The target is a DUF3888 domain-containing protein from Bacillales.

Target sequence: MKKLFILFGLLLLVGCNNKEKEEDTFKFRDEIQAIIAIDQGPEPTDPQEIKNADEINIFVDAMQNADRYQGPVSDVGSRYKLEVTYKNDATETIDLWLFSSITGRFEVDDVKYSLNEKAIPKLINFLGK

Starting minibinder sequence: MSAEELREVMEEVEEILKILLEIKKRVKRSNLSSGSKAELIYSVEAPMEALEVFLKRGKWALASQ

In silico complex, binder last:
């Protein structure tokens, strides 16, 4: 009983005030085979399968140049769910928020990242078109 | 509040977002410590997202007219 409570409390502390050195930037696990972007908006488009290397690089550049974010967020659901398939067939799910040309973020495994303002328009132009 | 007043308020909110973006850029360019920058950037990015939600809900309200 007490050990479970202590473990639960430690997990909360790690999430909020963790001084452990975690990567300040996101890195994809491996070389990407494909990304499937699933529109979760009110009038969703069909899923987009992204296999072209230049198109995949739009996401790689945007996400690997984002900054770790540890502040509060809204309760709004993500605009896109990204299903990443790596060349070794491993998969990863990313939740993506694109609020405007200047405000966007993504989350991976409950870790939040803030997109920079140069990357957001490229993602919007590719996905929202 | 009328739909016209809501549109005016939403335009003001968009201008606030531009100011907040500029504040964020100034913090990033400053010579403060990494820890201080991170705390100040969180203080700017959180209200930016809240205002974006306001704009999203405002657009929805206008579309429901």
């Amino acid at each position: 009983m007490k050990k479970l409570f202590i473990l639960f409390g430690l997990l909360l502390l790690v999430g909020c005030n963790n001084k452990e050195k975690e990567e300040d930037t996101f890195k994809f696990r491996d070389e990407i085979q494909a990304i499937i972007a699933i529109d979760q908006g009110p009038e969703p488009t069909d899923p987009q399968e992204i296999k072209n290397a230049d198109e995949i690089n739009i996401f790689v550049d945007a996400m690997q140049n984002a900054d770790r974010y540890q502040g509060p967020v809204s309760d709004v659901g993500s605009r896109y769910k990204l299903e990443v398939t790596y060349k070794n067939d491993a998969t990863e799910t990313i939740d993506l928020w694109l609020f405007s040309s200047i405000t966007g973020r993504f989350e991976v495994d409950d870790v939040k990242y803030s997109l920079n303002e140069k990357a957001i328009p490229k993602l919007i132009n590719f996905l929202g078109k | 509040m009328s739909a016209e007043e809501l549109r005016e308020v939403m335009e003001e909110v968009e201008e606030i977002l531009k100011i907040l973006l500029e504040i964020k850029k100034r913090v990033k360019r400053s010579n403060l410590s990494s820890g201080s920058k991170a705390e100040l950037i969180y203080s700017v990015e959180a209200p930016m997202e809240a205002l974006e939600v306001f704009l999203k809900r405002g657009k929805w309200a206008l579309a429901s007219q």

All structures and outcomes here come from computation, so better or worse binding is a prediction, never a measurement.

## Round 1: Glu49Asp

Glu49, on the binder's second helix, lies against the target's Val73 and Phe99, hydrogen-bonds to Ser74 and forms a salt bridge with Arg105. What happens to predicted binding with Glu49Asp is that it rises sharply, and this becomes the running best.

Asp49 keeps the bond to the Ser74 side chain and the salt bridge. The binder shifts, gaining contacts from its Glu14 and Lys18 to the target's Ser100 and Ile102 while losing some elsewhere. The shorter acid may let the helices seat more favorably.

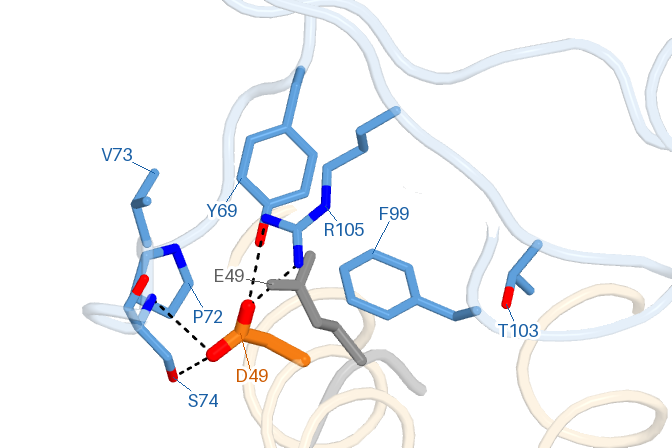
Glu49Asp near the target's Ser74 and Arg105, with the old side chain gray, the new one orange and target residues blue. Dashes in these pictures mark polar contacts in a single prediction; only those that persist from model to model count as bonds in the text.

## Round 2: Glu52Tyr/Lys56Tyr

Binder Glu52 rests on the target's Phe99, hydrogen-bonds to Thr103 and now also pairs with Arg105. Binder Lys56 touches target Val76 and bonds to the Gly77 backbone. Glu52Tyr/Lys56Tyr is predicted to weaken binding and is dropped.

The tyrosines cover much the same surface, but the hydrogen bonds and salt bridge disappear. Aromatic packing seems a poor substitute, though the two mutations cannot be judged separately.

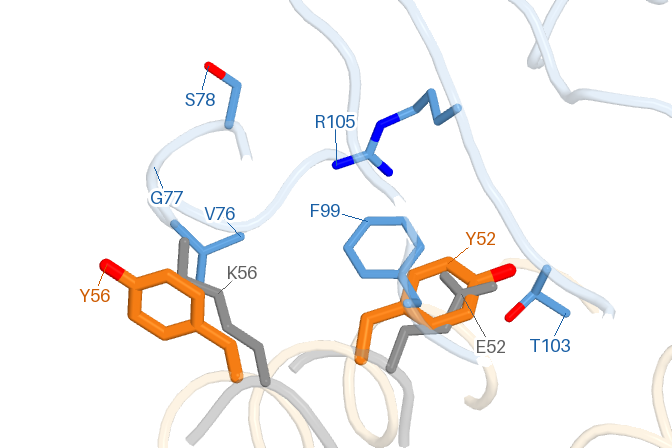
Glu52Tyr/Lys56Tyr beside the target's Val76, Gly77, Phe99, Thr103 and Arg105.

## Round 3: Tyr42His/Leu55Val

Binder Tyr42 lies over the target's loop residues Gly71 and Pro72, while binder Leu55 grazes Phe99 and Ser100. The short version for Tyr42His/Leu55Val: worse predicted binding, so the running best stands.

His42 bonds to the backbone of target Gln70 but leaves Pro72, and Val55 only brushes Phe99. Aromatic rings stack well on proline, so that lost contact may matter.

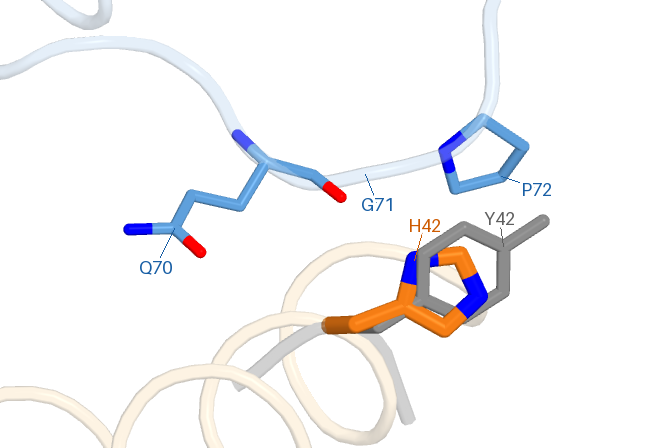
Tyr42His with the target's Gln70, Gly71 and Pro72.

## Round 4: Leu17Ile/Glu45Asn

Leu17, on the binder's first helix, lightly touches the target's Ser100, Ile102 and Thr103. Binder Glu45 meets target Tyr69 and bonds to the backbone of Gln70 and Gly71. With Leu17Ile/Glu45Asn, predicted binding falls steeply, and the pair is discarded.

The variant has no reliable placement on the target. Asparagine may be too short to reach the loop, or isoleucine's branching may disturb the first helix.

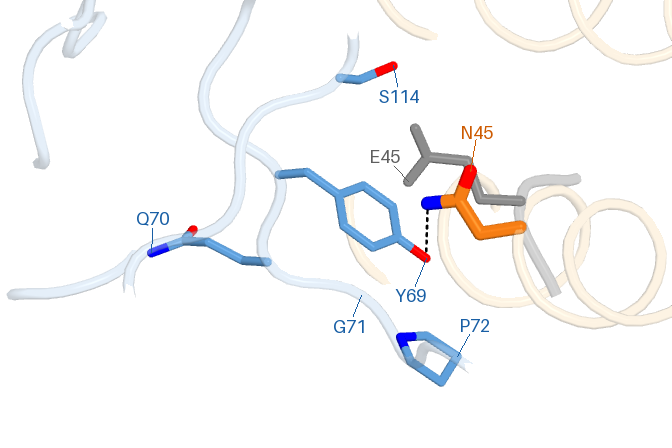
Glu45Asn near the target's Tyr69, Gln70, Gly71 and Pro72.

## Round 5: Ala46Arg

Binder Ala46 sits against the target's Pro72. Ala46Arg greatly weakens predicted binding and is not kept.

No dependable complex emerges. A methyl group already reaches the proline, so there is probably no room for a long, charged side chain.

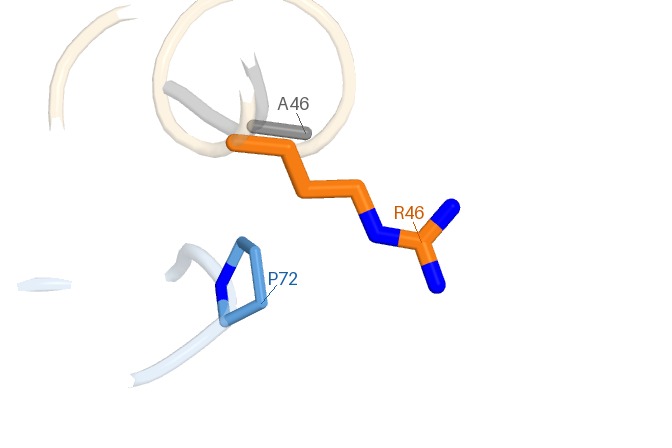
Ala46Arg, overlaid on the earlier design's pose, beside the target's Pro72.

## Round 6: Tyr42Asn/Glu52Leu

Binder Tyr42 covers the target's Gly71 and Pro72, and binder Glu52 bonds to Thr103 and Arg105. In short, Tyr42Asn/Glu52Leu means much worse predicted binding, and the running best is unchanged.

The binder's position becomes uncertain. One mutation removes a ring and the other a charge, and either could be responsible.

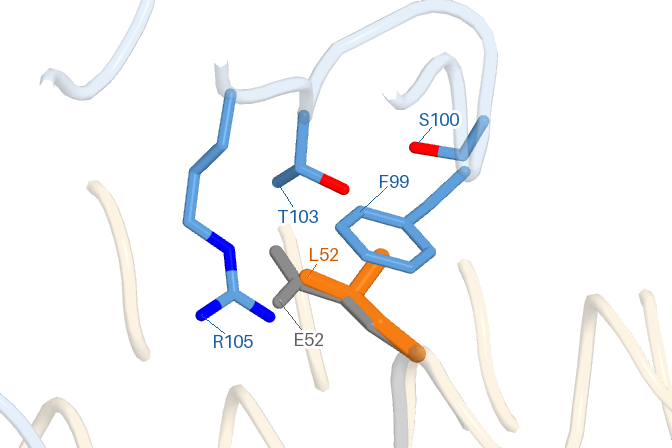
Glu52Leu, overlaid on the earlier design's pose, near the target's Phe99, Thr103 and Arg105.

## Round 7: Glu52Lys

The acid of binder Glu52 faces the target's Thr103 and Arg105. What happens to predicted binding with Glu52Lys is that it drops sharply, so the glutamate stays.

The model cannot dock this variant with confidence. Lysine probably turns attraction to Arg105 into repulsion. As a single mutation, it shows directly that position 52 matters.

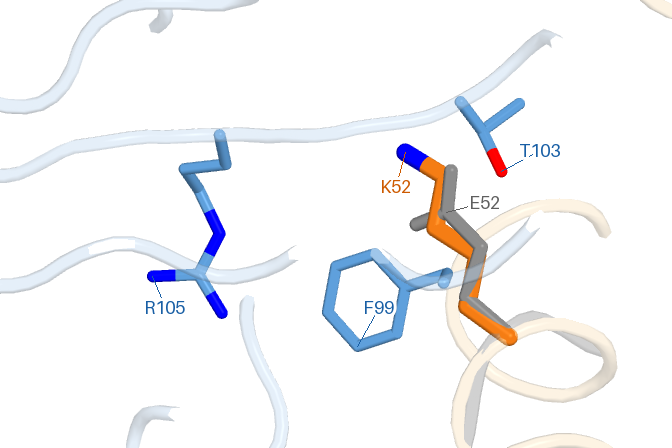
Glu52Lys with the target's Phe99, Thr103 and Arg105.

## Round 8: Tyr42Glu/Arg57Val

Binder Tyr42 lies on the target's Gly71 and Pro72, while binder Arg57 skims Asp75. Tyr42Glu/Arg57Val is predicted to weaken binding and is set aside.

Glu42 touches only target Gln70, and Val57 makes no lasting contact. Every replacement of Tyr42 has fared worse, suggesting that its broad ring suits this loop, although each came with a second mutation.

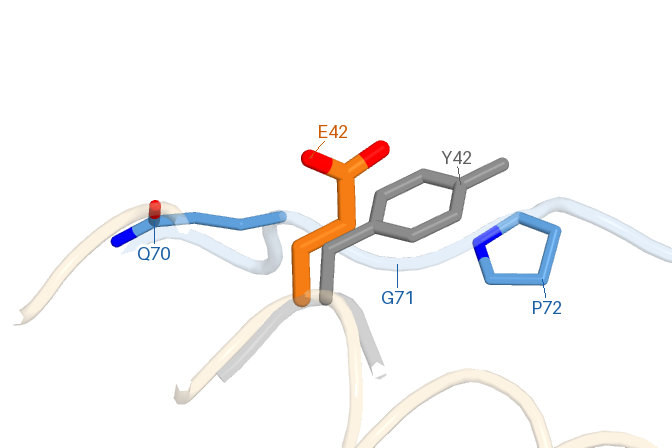
Tyr42Glu beside the target's Gln70, Gly71 and Pro72.

## Round 9: Leu21Lys/Leu55Val

Leu21, on the binder's first helix, contacts the target's Glu117, and binder Leu55 sits at the edge of Phe99 and Ser100. The short version for Leu21Lys/Leu55Val: far worse predicted binding, and neither mutation is kept.

No convincing pose is found, even though lysine might have paired with Glu117. Val55 still allowed a pose in round 3, which casts suspicion on Lys21, a charge in a possibly sheltered spot.

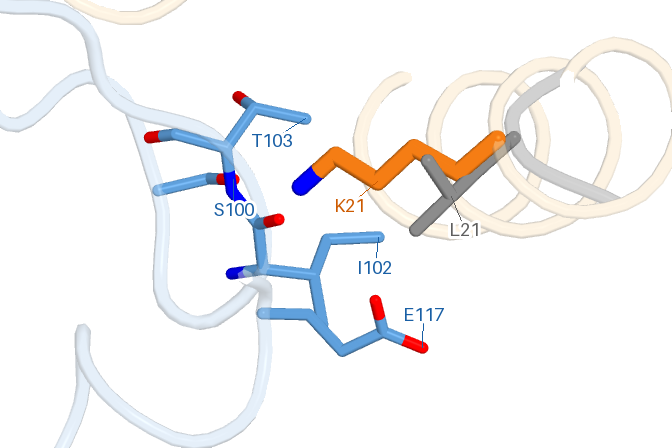
Leu21Lys, overlaid on the earlier design's pose, near the target's Ile102 and Glu117.

## Round 10: Leu17Tyr/Ala46Met

Binder Leu17 brushes the target's Ser100, Ile102 and Thr103, and binder Ala46 meets Pro72. With Leu17Tyr/Ala46Met, predicted binding goes down a long way, leaving the running best in place.

The complex is no longer well defined. Both side chains grow, and crowding at position 46 would agree with round 5, but Tyr17 may also contribute.

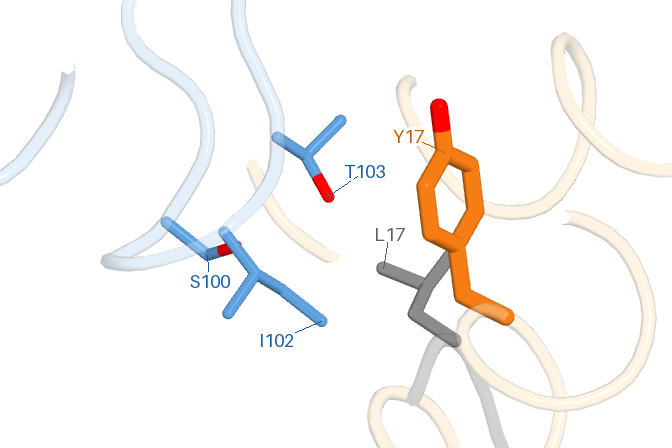
Leu17Tyr with the target's Ser100, Ile102 and Thr103.

## Round 11: Lys24Tyr/Asp49Tyr

Binder Lys24 just reaches the target's Ser114, while binder Asp49 bonds to Ser74 and Arg105. Lys24Tyr/Asp49Tyr severely weakens predicted binding and is dropped.

The variant finds no trustworthy pose. Tyr49 is the likelier cause, since it puts a bulky, neutral ring where a short acid did better than a longer one.

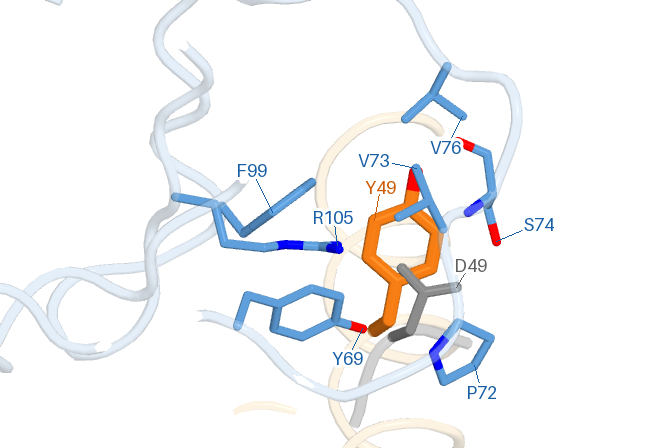
Asp49Tyr, overlaid on the earlier design's pose, among the target's Val73, Ser74, Phe99 and Arg105.

## Round 12: Leu17Tyr/Leu55Asn

Binder Leu17 and Leu55 both make glancing contact with the target's loop around Ser100. In short, Leu17Tyr/Leu55Asn gives much worse predicted binding and is not carried forward.

Again the placement is unreliable, and such faint contacts do not explain the loss. The leucines may help hold the binder's helices together.

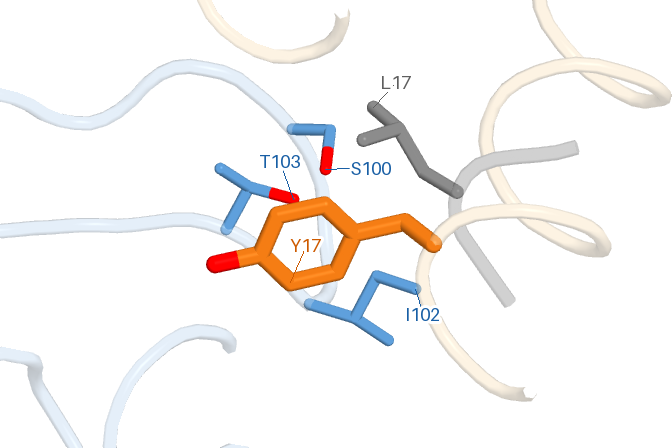
Leu17Tyr near the target's Ser100, Ile102 and Thr103.

## Round 13: Leu21Phe/Glu52Met

Binder Leu21 touches the target's Glu117, and binder Glu52 engages Phe99, Thr103 and Arg105. What happens to predicted binding with Leu21Phe/Glu52Met is that it falls far, so both original residues stay.

No pose can be assigned with confidence. Like every replacement tried at position 52, methionine cannot form the salt bridge. The larger Phe21 may add strain of its own.

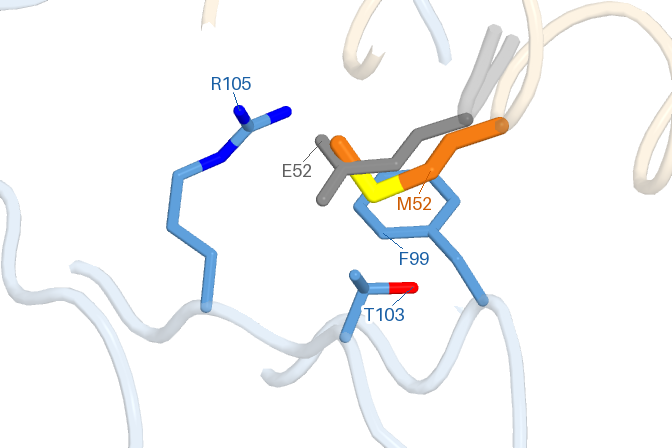
Glu52Met beside the target's Phe99, Thr103 and Arg105.

## Round 14: Ala38Ser/Lys59Glu

At opposite ends of the binder's second helix, Ala38 grazes the target's Gln70 and Lys59 bonds to the backbone of Phe99. Ala38Ser/Lys59Glu is predicted to improve binding and becomes the running best.

Ser38 hydrogen-bonds to target Gln70. Glu59 trades the backbone bond for contact with target Pro42 and a salt bridge to Arg79. An acid plausibly suits that arginine better than lysine does, but either mutation could supply the gain.

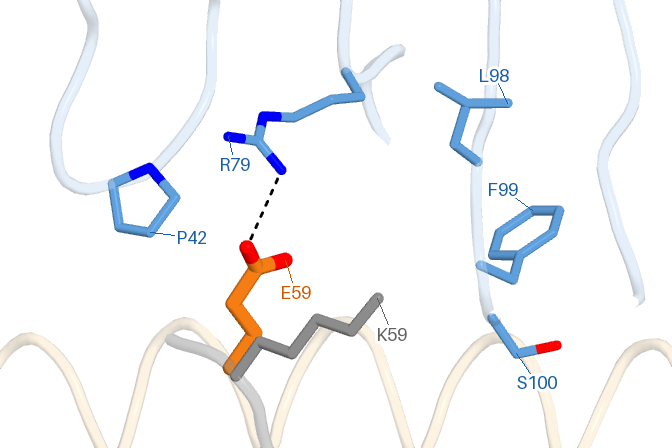
Lys59Glu with the target's Pro42, Arg79 and Phe99.

## Round 15: Ala63His

Ala63, near the binder's C-terminus, rests against the target's Pro42 and Glu43. The short version for Ala63His: about the same predicted binding, so alanine is retained.

His63 touches the same residues, and new hydrogen bonds from binder Glu14 to target Ser101 bring no clear benefit. This end of the helix seems to tolerate extra bulk without rewarding it.

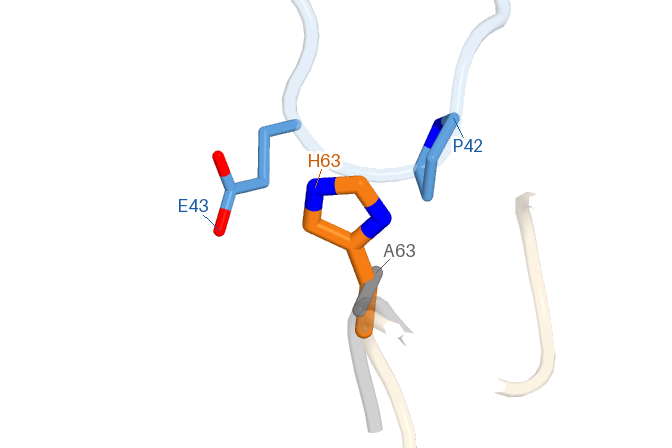
Ala63His beside the target's Pro42 and Glu43.

## Round 16: Val53Ala/Lys56Ala

Binder Val53 and Lys56 both contact the target's Val76, and the lysine also bonds to the Gly77 backbone. With Val53Ala/Lys56Ala, predicted binding goes up greatly, giving a new running best.

Ala56 still meets Val76, while Ala53 only skims it. Binder Asp49 gains contact with target Val73 and a bond to the Ser74 backbone, and binder Arg57 settles against Val76. Several contacts with target Gln70 vanish, including the bond from binder Ser38. The smaller pair probably lets the helix nestle closer to this part of the loop, though neither alanine is tested alone.

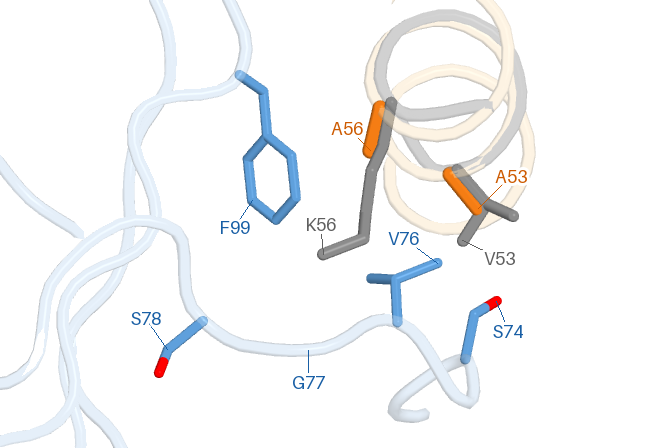
Val53Ala/Lys56Ala near the target's Ser74, Val76 and Gly77.

## Round 17: Lys24Met

Binder Lys24 has only a glancing contact with the target's Ser114. Lys24Met has essentially no effect on predicted binding and is not adopted.

Met24 makes no persistent contact. A salt bridge from binder Lys28 to target Asp67 and a bond from binder Glu45 to the Gly71 backbone are lost at little apparent cost, suggesting that this edge is forgiving.

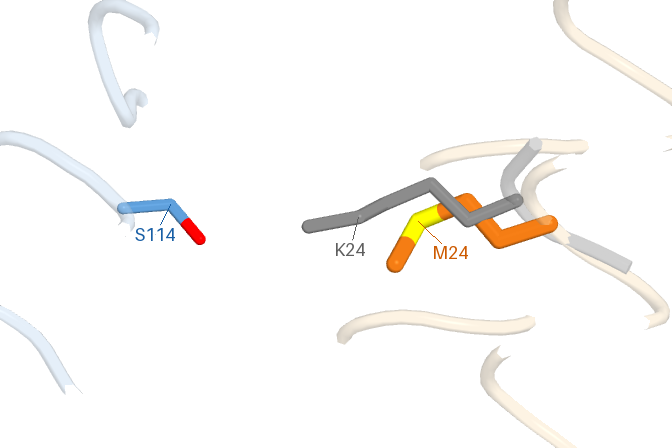
Lys24Met near the target's Ser114.

## What this target wants

The best design overall comes from round 16. It carries Ala38Ser/Glu49Asp/Val53Ala/Lys56Ala/Lys59Glu and is predicted to bind far better than the start, with a confidently modelled interface.

Final sequence: MSAEELREVMEEVEEILKILLEIKKRVKRSNLSSGSKSELIYSVEAPMDALEAFLARGEWALASQ

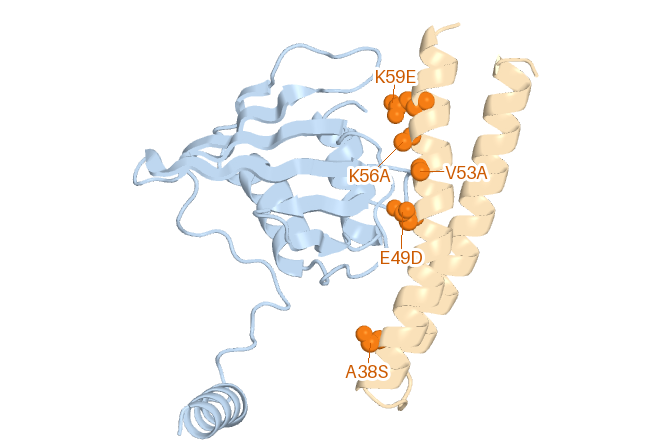
The final complex, with the target pale blue, the binder pale orange and side chains that differ from the start as orange spheres.

The predictions favor a second helix that presents acids to the target's arginines. Binder Asp49 should be short, bonding to target Ser74 and Arg105, and binder Glu52 should stay acidic beside Thr103 and Arg105. Binder Glu59 opposite target Arg79 also appears useful, though it is never tested alone.

Along the target's loop from Tyr69 to Val76, the predictions favor small side chains: binder Ala46 at Pro72, and Ala53 with Ala56 at Val76. On less direct evidence, they also favor keeping the binder's Tyr42 ring, its long Glu45 and its leucines at 17, 21 and 55. Binder positions 24 and 63 each accept the one change tried there alone.

The changes to avoid are bulk at binder positions 46 and 49, and loss or reversal of the negative charge at 49 and 52.